Notes on a 63-residue minibinder against a plant chorismate mutase

The target was chorismate mutase from the flowering-plant group Mesangiospermae, and the sequence used may be one domain of it. The enzyme converts chorismate to prephenate on the route to phenylalanine and tyrosine.

Target sequence: MFLYPAGASINMNNNIRSLYFEKLLPLFIVGGDDGNYVPTVQSDLASLQSLSRRIHYGRFVAEVKYRDAPQDYEPAIRAKDRNALMKLLTSESVEEMVKRRVEKKAMVFGQNVTLGDDNDNRPRYKIDPLVISRIYGEWVIPLTKIVQVEYLLRRLD

The binder was a small protein of three helices, and each design below changed one or a few of its residues.

Starting binder sequence: MKDLEELFRNFDDSELDKEVLDRLNDLLKNIGARLRAERKSPKYKKAWKEFQKQLKNFEPEDN

Backbone model:
Amino acid sequence: MFLYPAGASINMNNNIRSLYFEKLLPLFIVGGDDGNYVPTVQSDLASLQSLSRRIHYGRFVAEVKYRDAPQDYEPAIRAKDRNALMKLLTSESVEEMVKRRVEKKAMVFGQNVTLGDDNDNRPRYKIDPLVISRIYGEWVIPLTKIVQVEYLLRRLD
Amino acid sequence: MKDLEELFRNFDDSELDKEVLDRLNDLLKNIGARLRAERKSPKYKKAWKEFQKQLKNFEPEDN
């Protein structure tokens, strides 16, 4: 297994669940109740699982970062300094690139790729690319960084 | 060991981002999943417990 064992136990799912119901869903929700509880539960669980996998990937990112430059992180790890670790893990240019990539994917996933002339000028994406960029900038990226901080704090145990 | 590290260094999180988008797009297609009041229902909470049990192996952090 690639992960250092003490870091493998990190679990942010309570935070992810709260974020999903309190912040993310209000961006999409309409009023009403159609009584289709099973498909709704299935969609919620699938969405939560995809977010959990994406955010907890931060454990692997942190392990790679630590192996590349242990000396950069070890003083902050030994000092238990979460703010110092967060600063070391923050790169505005990388985070902007991640947001731009998901924006592009959101535009592409709603579009048909055709060989001929494009007769339909409007984008055929389902989620607004600016909404997914906001979700990533405000919640996914910050939570992924918190996972990295918590992983690094345990790396020397 | 270096071979495994090189594999993870070359791994792009692009597939995980695609999965998030696919699931959120599925959510948007599902009109029932967009209804807020439905999630407060006792019927929703009962269904959640049943499907959460069936997905137990896919959510390791819910142990």
């Amino acid at each position: 297994m690639f992960l250092y064992p003490a870091g493998a136990s990190i679990n942010m799912n309570n935070n992810i669940r709260s974020l999903y119901f309190e912040k993310l869903l209000p961006l999409f929700i309409v009023g009403g109740d159609d009584g289709n509880y099973v498909p709704t539960v299935q969609s919620d669980l699938a969405s939560l699982q995809s977010l959990s996998r994406r955010i907890h990937y931060g454990r692997f990112v942190a392990e790679v970062k630590y192996r590349d430059a242990p000396q950069d992180y070890e003083p902050a790890i030994r000092a238990k300094d979460r703010n110092a670790l967060m600063k070391l893990l923050t790169s505005e240019s990388v985070e902007e690139m991640v947001k731009r990539r998901v924006e592009k994917k959101a535009m592409v996933f709603g579009q048909n790729v055709t060989l001929g002339d494009d007769n339909d000028n409007r984008p055929r994406y389902k989620i607004d690319p600016l909404v997914i960029s906001r979700i990533y900038g405000e919640w996914v990226i910050p939570l992924t960084k918190i996972v990295q901080v918590e992983y690094l704090l345990r790396r020397l145990d | 060991m270096k071979d495994l590290e090189e594999l993870f260094r070359n791994f792009d999180d692009s597939e995980l981002d695609k999965e998030v988008l696919d699931r959120l797009n599925d959510l948007l297609k599902n009109i029932g999943a967009r209804l807020r009041a439905e999630r407060k229902s006792p019927k929703y909470k009962k269904a959640w417990k049943e499907f959460q049990k069936q997905l137990k192996n896919f959510e390791p952090e819910d142990n």

The site was mostly helical. One long target helix offered an apolar face around V38, V41, L45 and L48, with D44 beside it and R53, R54 and Y57 further along. A loop from V30 to N36 carried two acids, D33 and D34. A separate patch held K105, I132 and Y136. The binder's helix 1 ran along R54, Y57 and K105, its helix 2 sat by the acidic loop, and its helix 3 lay on the apolar face.

The structures and the outcomes alike came from a prediction model's reading of the interface; nothing here was measured at the bench. Each design was compared with the running best, which changed only when a design was predicted to improve on it.

The first design carried one substitution, A37R, in the binder's helix 2. With A37R, the hold of the binder on the target was predicted to loosen. A37 had made only slight contact with the target's G32, and R37 did little more, grazing G32 and D33. Elsewhere the binder's E5 and R9 lost their salt bridges with the target's R67 and D68. The long charged side chain apparently found no firm partner, despite the acid nearby. The starting design stayed the running best.

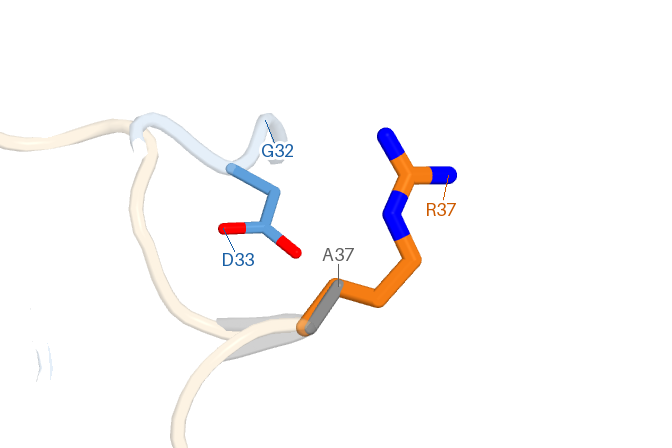
A37R in close-up, with the old side chain gray, the new one orange, and the target's G32 and D33 blue. These views use one predicted model apiece and draw its polar contacts as dashes; a bond that most other predictions lack is treated as absent in the text.

The next design combined D13V, E38A and A47I. With all three in place, the binder was predicted to outperform the running best. D13, on helix 1, had formed salt bridges with the target's R54 and R101 and packed on Y57; V13 kept only the Y57 packing. E38, on helix 2, had hydrogen-bonded to T40 and to the backbone of Y37, but its negative charge sat close to D33 and D34. A38 kept contact with Y37 and removed that like charge. On helix 3, A47 had made slight contact, whereas I47 packed on Y37, V38 and V41. Relief from repulsion and a better apolar fit may both have helped, but the three were not separated. This design became the running best.

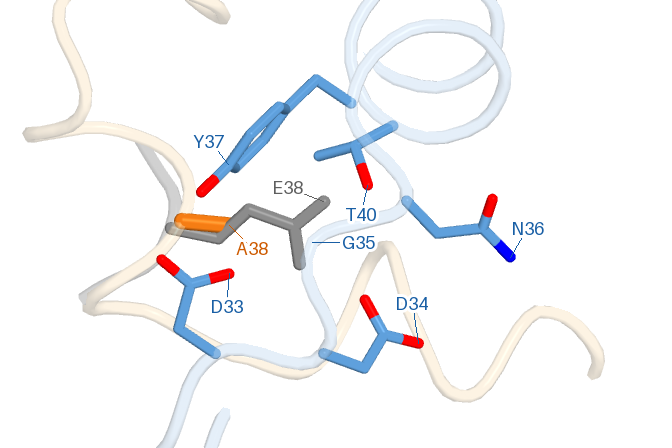
E38A in close-up, with the target's D33, D34, G35, N36, Y37 and T40.

V20N and A38L were then made together. The pair was predicted to be strongly unfavorable for binding. V20, on helix 1, had packed on the target's S50 and L51, and A38 had packed on Y37. The model gave no settled placement for the changed binder, so there were no new contacts to read. A polar side chain in place of V20 probably suited that packing poorly, but the share owed to L38 is unknown. The running best was kept.

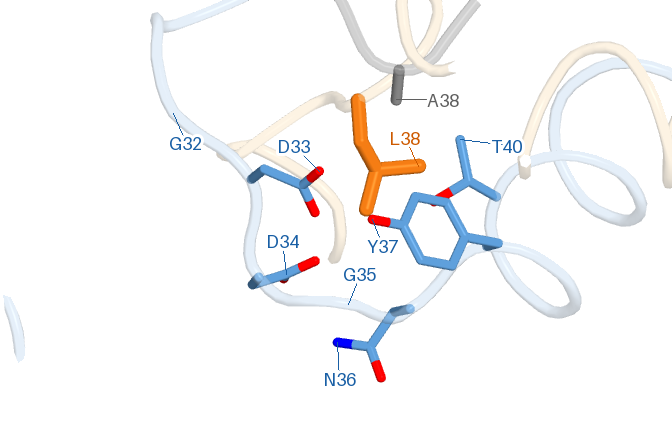
A38L in close-up, with the target's loop from G32 to N36 and with Y37 and T40.

The following design paired G32S, in the loop after helix 1, with I47A on helix 3. With these two substitutions, the hold of the binder on the target was predicted to be essentially unchanged. G32 had offered only a backbone hydrogen bond to the target's T40. S32 kept it and added hydrogen bonds to D34 and N36. A47, however, gave up the packing of I47 on Y37 and V38 and only grazed V41. A polar gain may have offset an apolar loss, though this design alone could not show it. It was not carried forward.

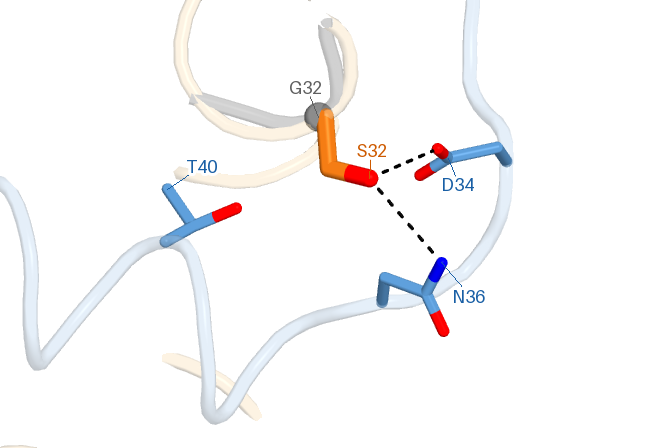
G32S in close-up, with the target's D34, N36 and T40.

D17R, on helix 1, was tried alone. With D17R in place, the binder was predicted to underperform the running best by a wide margin. D17 had formed a salt bridge with the target's R54, hydrogen-bonded to Y136, and packed on K105 and Y136. No confident placement was found for the R17 binder. The likely reason is charge: arginine brought a positive group to a spot already lined by R54 and K105. The running best stood.

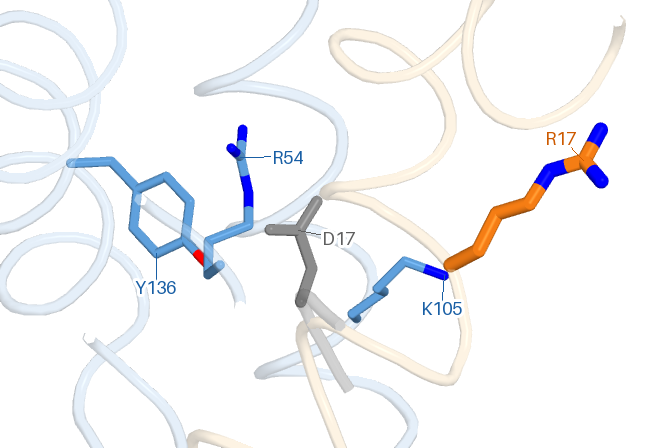
D17R laid onto the earlier design's pose, with the target's R54, K105 and Y136.

Y44V, on helix 3, followed. Y44V was predicted to be strongly unfavorable for binding. Y44 had packed on the target's T40 and V41 and hydrogen-bonded to D44. V44 packed on Y37 instead, and the whole binder shifted. Contacts far from the substitution went too, including those of the binder's K18 with F109 and L21 with V102. Valine is smaller and cannot hydrogen-bond through its side chain, which probably cost the anchor at D44. The running best was unchanged.

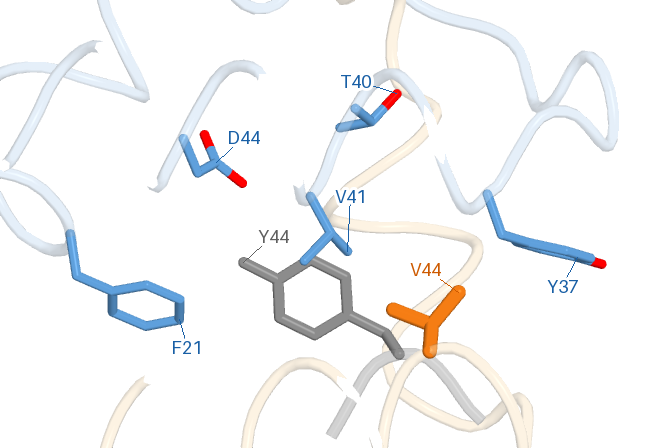
Y44V in close-up, with the target's F21, Y37, T40, V41 and D44.

L28W was placed near the end of helix 1. With L28W, the hold of the binder on the target was predicted to stay about the same. L28 had packed on the target's F28, K126 and I127. W28 kept all three, added Y125, and hydrogen-bonded to the backbone of K126. The contacts do not explain why this larger footprint brought no predicted gain. L28 was retained.

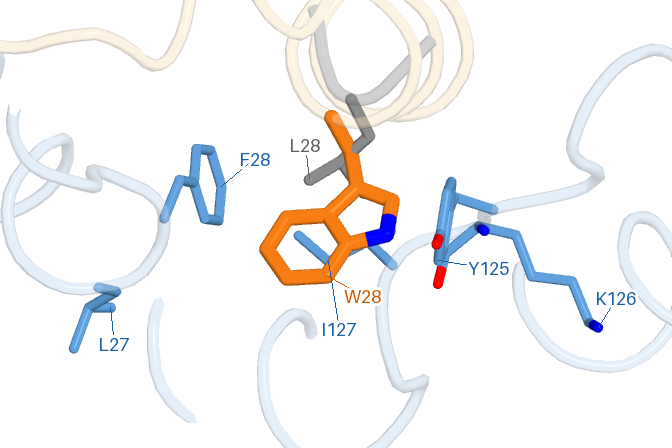
L28W in close-up, with the target's L27, F28, Y125, K126 and I127.

Three substitutions came next: M1S, L27R and Y44W. With them in place, the binder was predicted to fall far short of the running best. Position 1 made only slight contact with the target's R67 before and after. L27 had packed on L25; R27 gained a salt bridge with D44 and a hydrogen bond to the backbone of V38. W44 lost the packing of Y44 on T40 and V41 and its hydrogen bond to D44, and touched P39 instead. The binder shifted, and the hydrogen bond from its S14 to K105 disappeared. The loss of Y44's contacts may have outweighed the new salt bridge, but no single substitution can be blamed. The design was set aside.

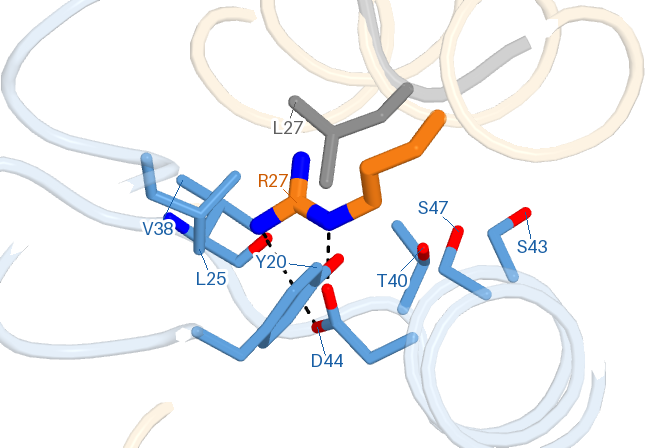
L27R in close-up, with the target's Y20, L25, V38, T40, S43, D44 and S47.

G32S was then tested by itself, with I47 left in place. G32S was predicted to be favorable for binding. S32 again hydrogen-bonded to the target's D34 and N36 while its backbone kept the bond to T40. The binder's N30 lost a hydrogen bond to S43, evidently a tolerable price. A small polar side chain seems to suit this polar, acidic loop. Since the same serine had brought no gain alongside I47A, I47 also appears to be worth keeping. G32S joined the running best.

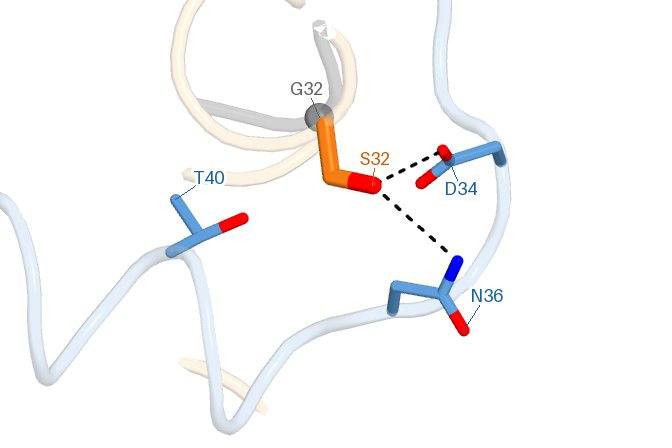
G32S on its own in close-up, with the target's D34, N36 and T40.

D3H and E19D, both on helix 1, were made together. With this pair, the hold of the binder on the target was predicted to be unchanged. Position 3 had no steady contact with either residue. E19 had packed on the target's S50 and formed a salt bridge with R53; the shorter D19 lost the salt bridge and only grazed S50. That salt bridge probably contributed little. Neither substitution was carried forward.

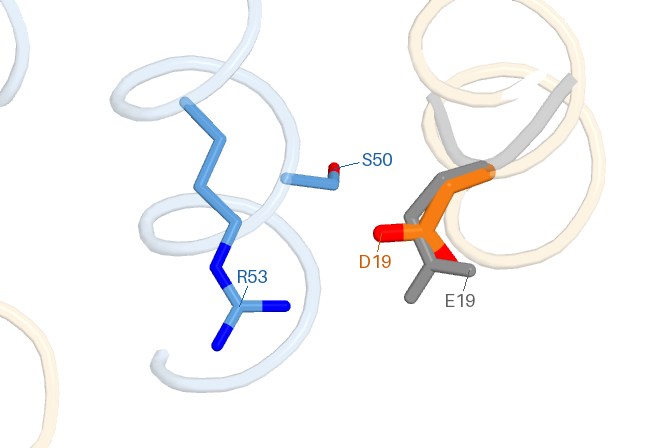
E19D in close-up, with the target's S50 and R53.

F8Y and A37L were combined next. With both in place, the binder was predicted to underperform the running best by far. F8 had packed on the target's F2 and V64; Y8 packed on F2, Y57 and F60. L37 added packing on I29 and G31 and kept the backbone hydrogen bond to G32. Only E19's salt bridge with R53 was lost. The contacts do not account for so large a drop, and the pair was not separated. The running best stayed.

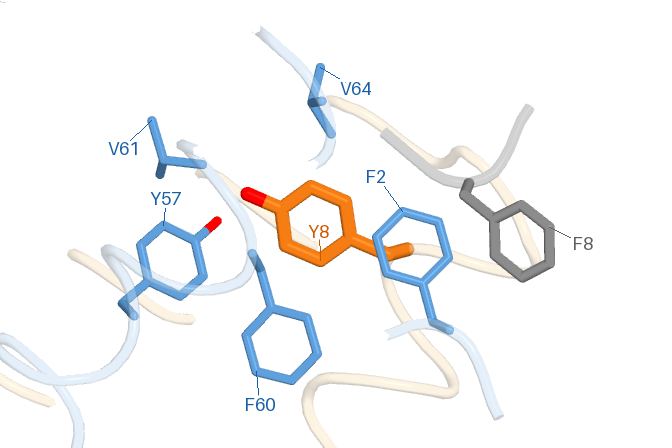
F8Y with the old binder laid onto the new pose, and the target's F2, Y57, F60, V61 and V64.

N30Y, in the loop, was paired with I47N on helix 3. The pair was predicted to be strongly unfavorable for binding. N30 had hydrogen-bonded to the backbone of the target's P39, while Y30 only grazed S43. I47 had packed on Y37, V38 and V41, while N47 had no steady contact. The binder shifted, and S32 lost its hydrogen bond to D34. A polar side chain was probably a poor match for the apolar surface under position 47, though the share owed to Y30 is unknown. Both originals were kept.

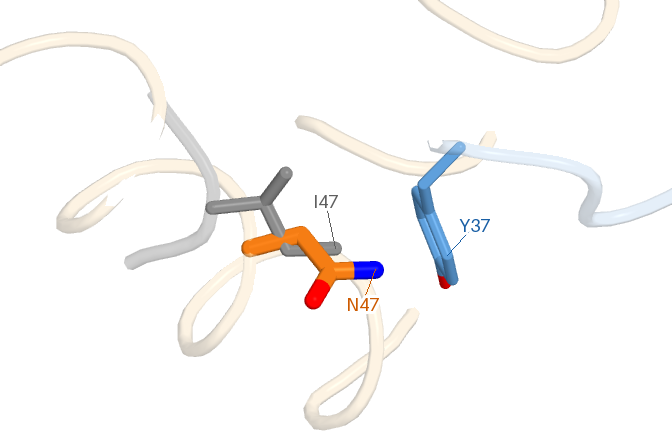
I47N with the old binder laid onto the new pose, and the target's Y37.

R9Y on helix 1 and R36G at the start of helix 2 were introduced together. With these substitutions, the hold of the binder on the target was predicted to tighten. R9 had no steady contact in the running best, whereas Y9 packed on the target's Y57 and V61. G36 gave up the packing of R36 on I29 but kept its backbone hydrogen bond with V30. The binder's D12 also gained a hydrogen bond to Y57. An aromatic ring seems well suited to the surface at Y57 and V61, though the gain belongs to the pair. This design became the running best.

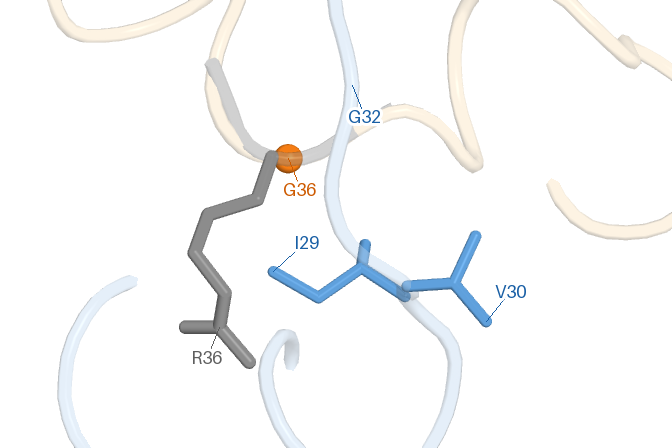
R36G in close-up, with the target's I29, V30 and G32.

A38P, on helix 2, was tried alone. With A38P in place, the binder was predicted to underperform the running best. A38 had packed on the target's Y37 and shared a backbone hydrogen bond with G32. P38 packed on Y37 and D33, but that backbone bond was gone, as was the one between G36 and V30. Proline has no backbone N-H, so it probably disturbed the backbone pairing along this loop. A38 stayed.

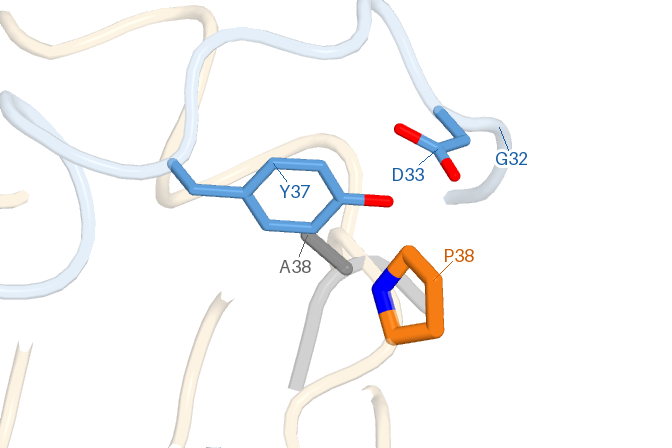
A38P in close-up, with the target's G32, D33 and Y37.

D17N and V20I, both on helix 1, came together. The pair was predicted to be strongly unfavorable for binding. D17 had held its salt bridge with the target's R54 and its hydrogen bond to Y136, and V20 had packed on S50, L51 and R54. The model again found no confident placement. Asparagine has no charge to pair with R54, which may explain part of the drop; the effect of I20 cannot be separated. The running best was kept.

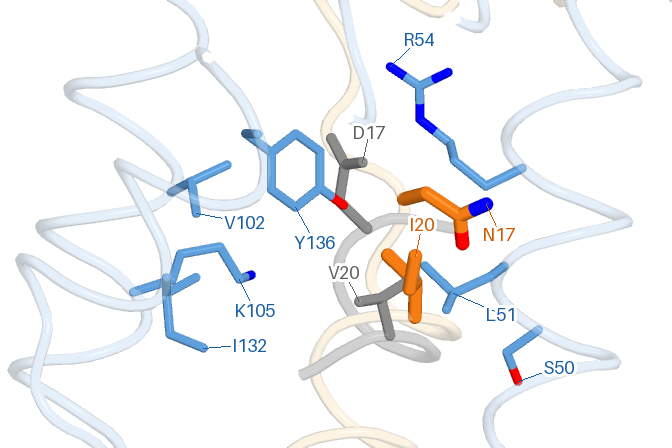
D17N and V20I in close-up, with the target's S50, L51, R54, V102, K105, I132 and Y136.

A37R was then made again, this time on the improved background. With A37R, the hold of the binder on the target was predicted to be about the same. R37 kept the backbone hydrogen bond with the target's G32 and the packing on it, much as A37 had. The binder's N10 gained a hydrogen bond to R101, without a predicted benefit. The added length and charge apparently bought nothing, and A37 was retained.

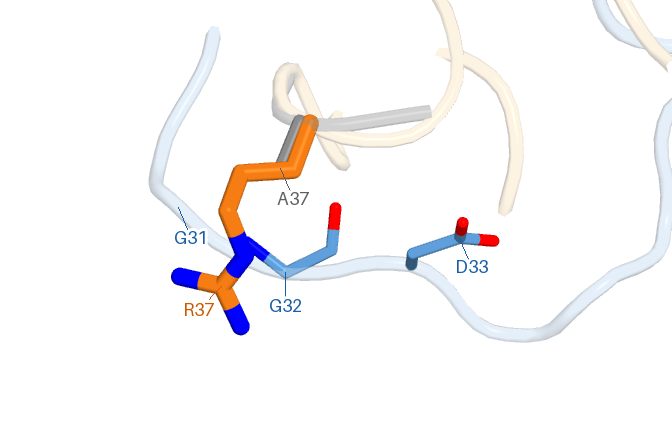
A37R on the later background in close-up, with the target's G31, G32 and D33.

The overall best was therefore the design that gained R9Y and R36G, which also carried D13V, G32S, E38A and A47I. It was predicted to bind far better than the starting design.

Final binder sequence: MKDLEELFYNFDVSELDKEVLDRLNDLLKNISARLGAARKSPKYKKIWKEFQKQLKNFEPEDN

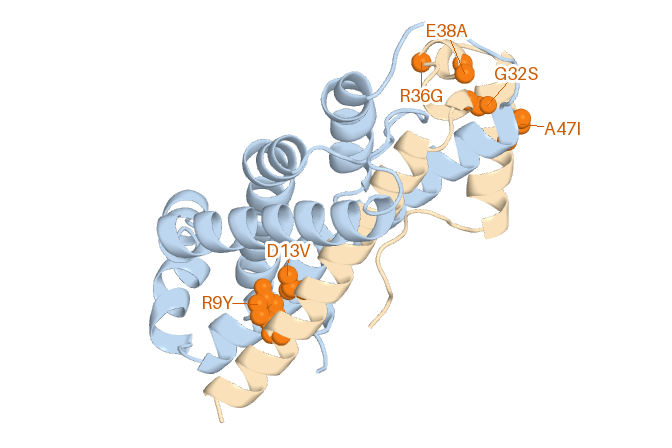
The whole final complex, with the target pale blue, the binder pale orange, and the side chains that differ from the start as orange spheres.

Taken together, the predictions favored a binder that matched each part of this target in kind. Facing R54, K105 and Y136, they favored an acid at position 17; arginine there was predicted to be very costly, and asparagine fared badly in a pair. Facing T40, V41 and D44, they favored tyrosine at position 44, which packs and hydrogen-bonds at once; valine failed alone and tryptophan failed in company. Over Y37, V38 and V41, they favored an apolar side chain such as isoleucine at position 47. W48 and F51 packed on the same apolar face but were never varied.

Beside the acidic loop, the predictions favored serine at position 32 and small residues at 37 and 38, with the backbone bonds to the loop left intact. Proline at 38 is best avoided, and a glutamate there sits near D33 and D34, though its removal was tested only in company. An aromatic at position 9, against Y57 and V61, looks promising on the same terms. V20 is best left alone, since both designs that changed it fared badly, each with a second substitution. Extra contacts were no guarantee: tryptophan at 28 touched more of the target and was predicted to gain nothing.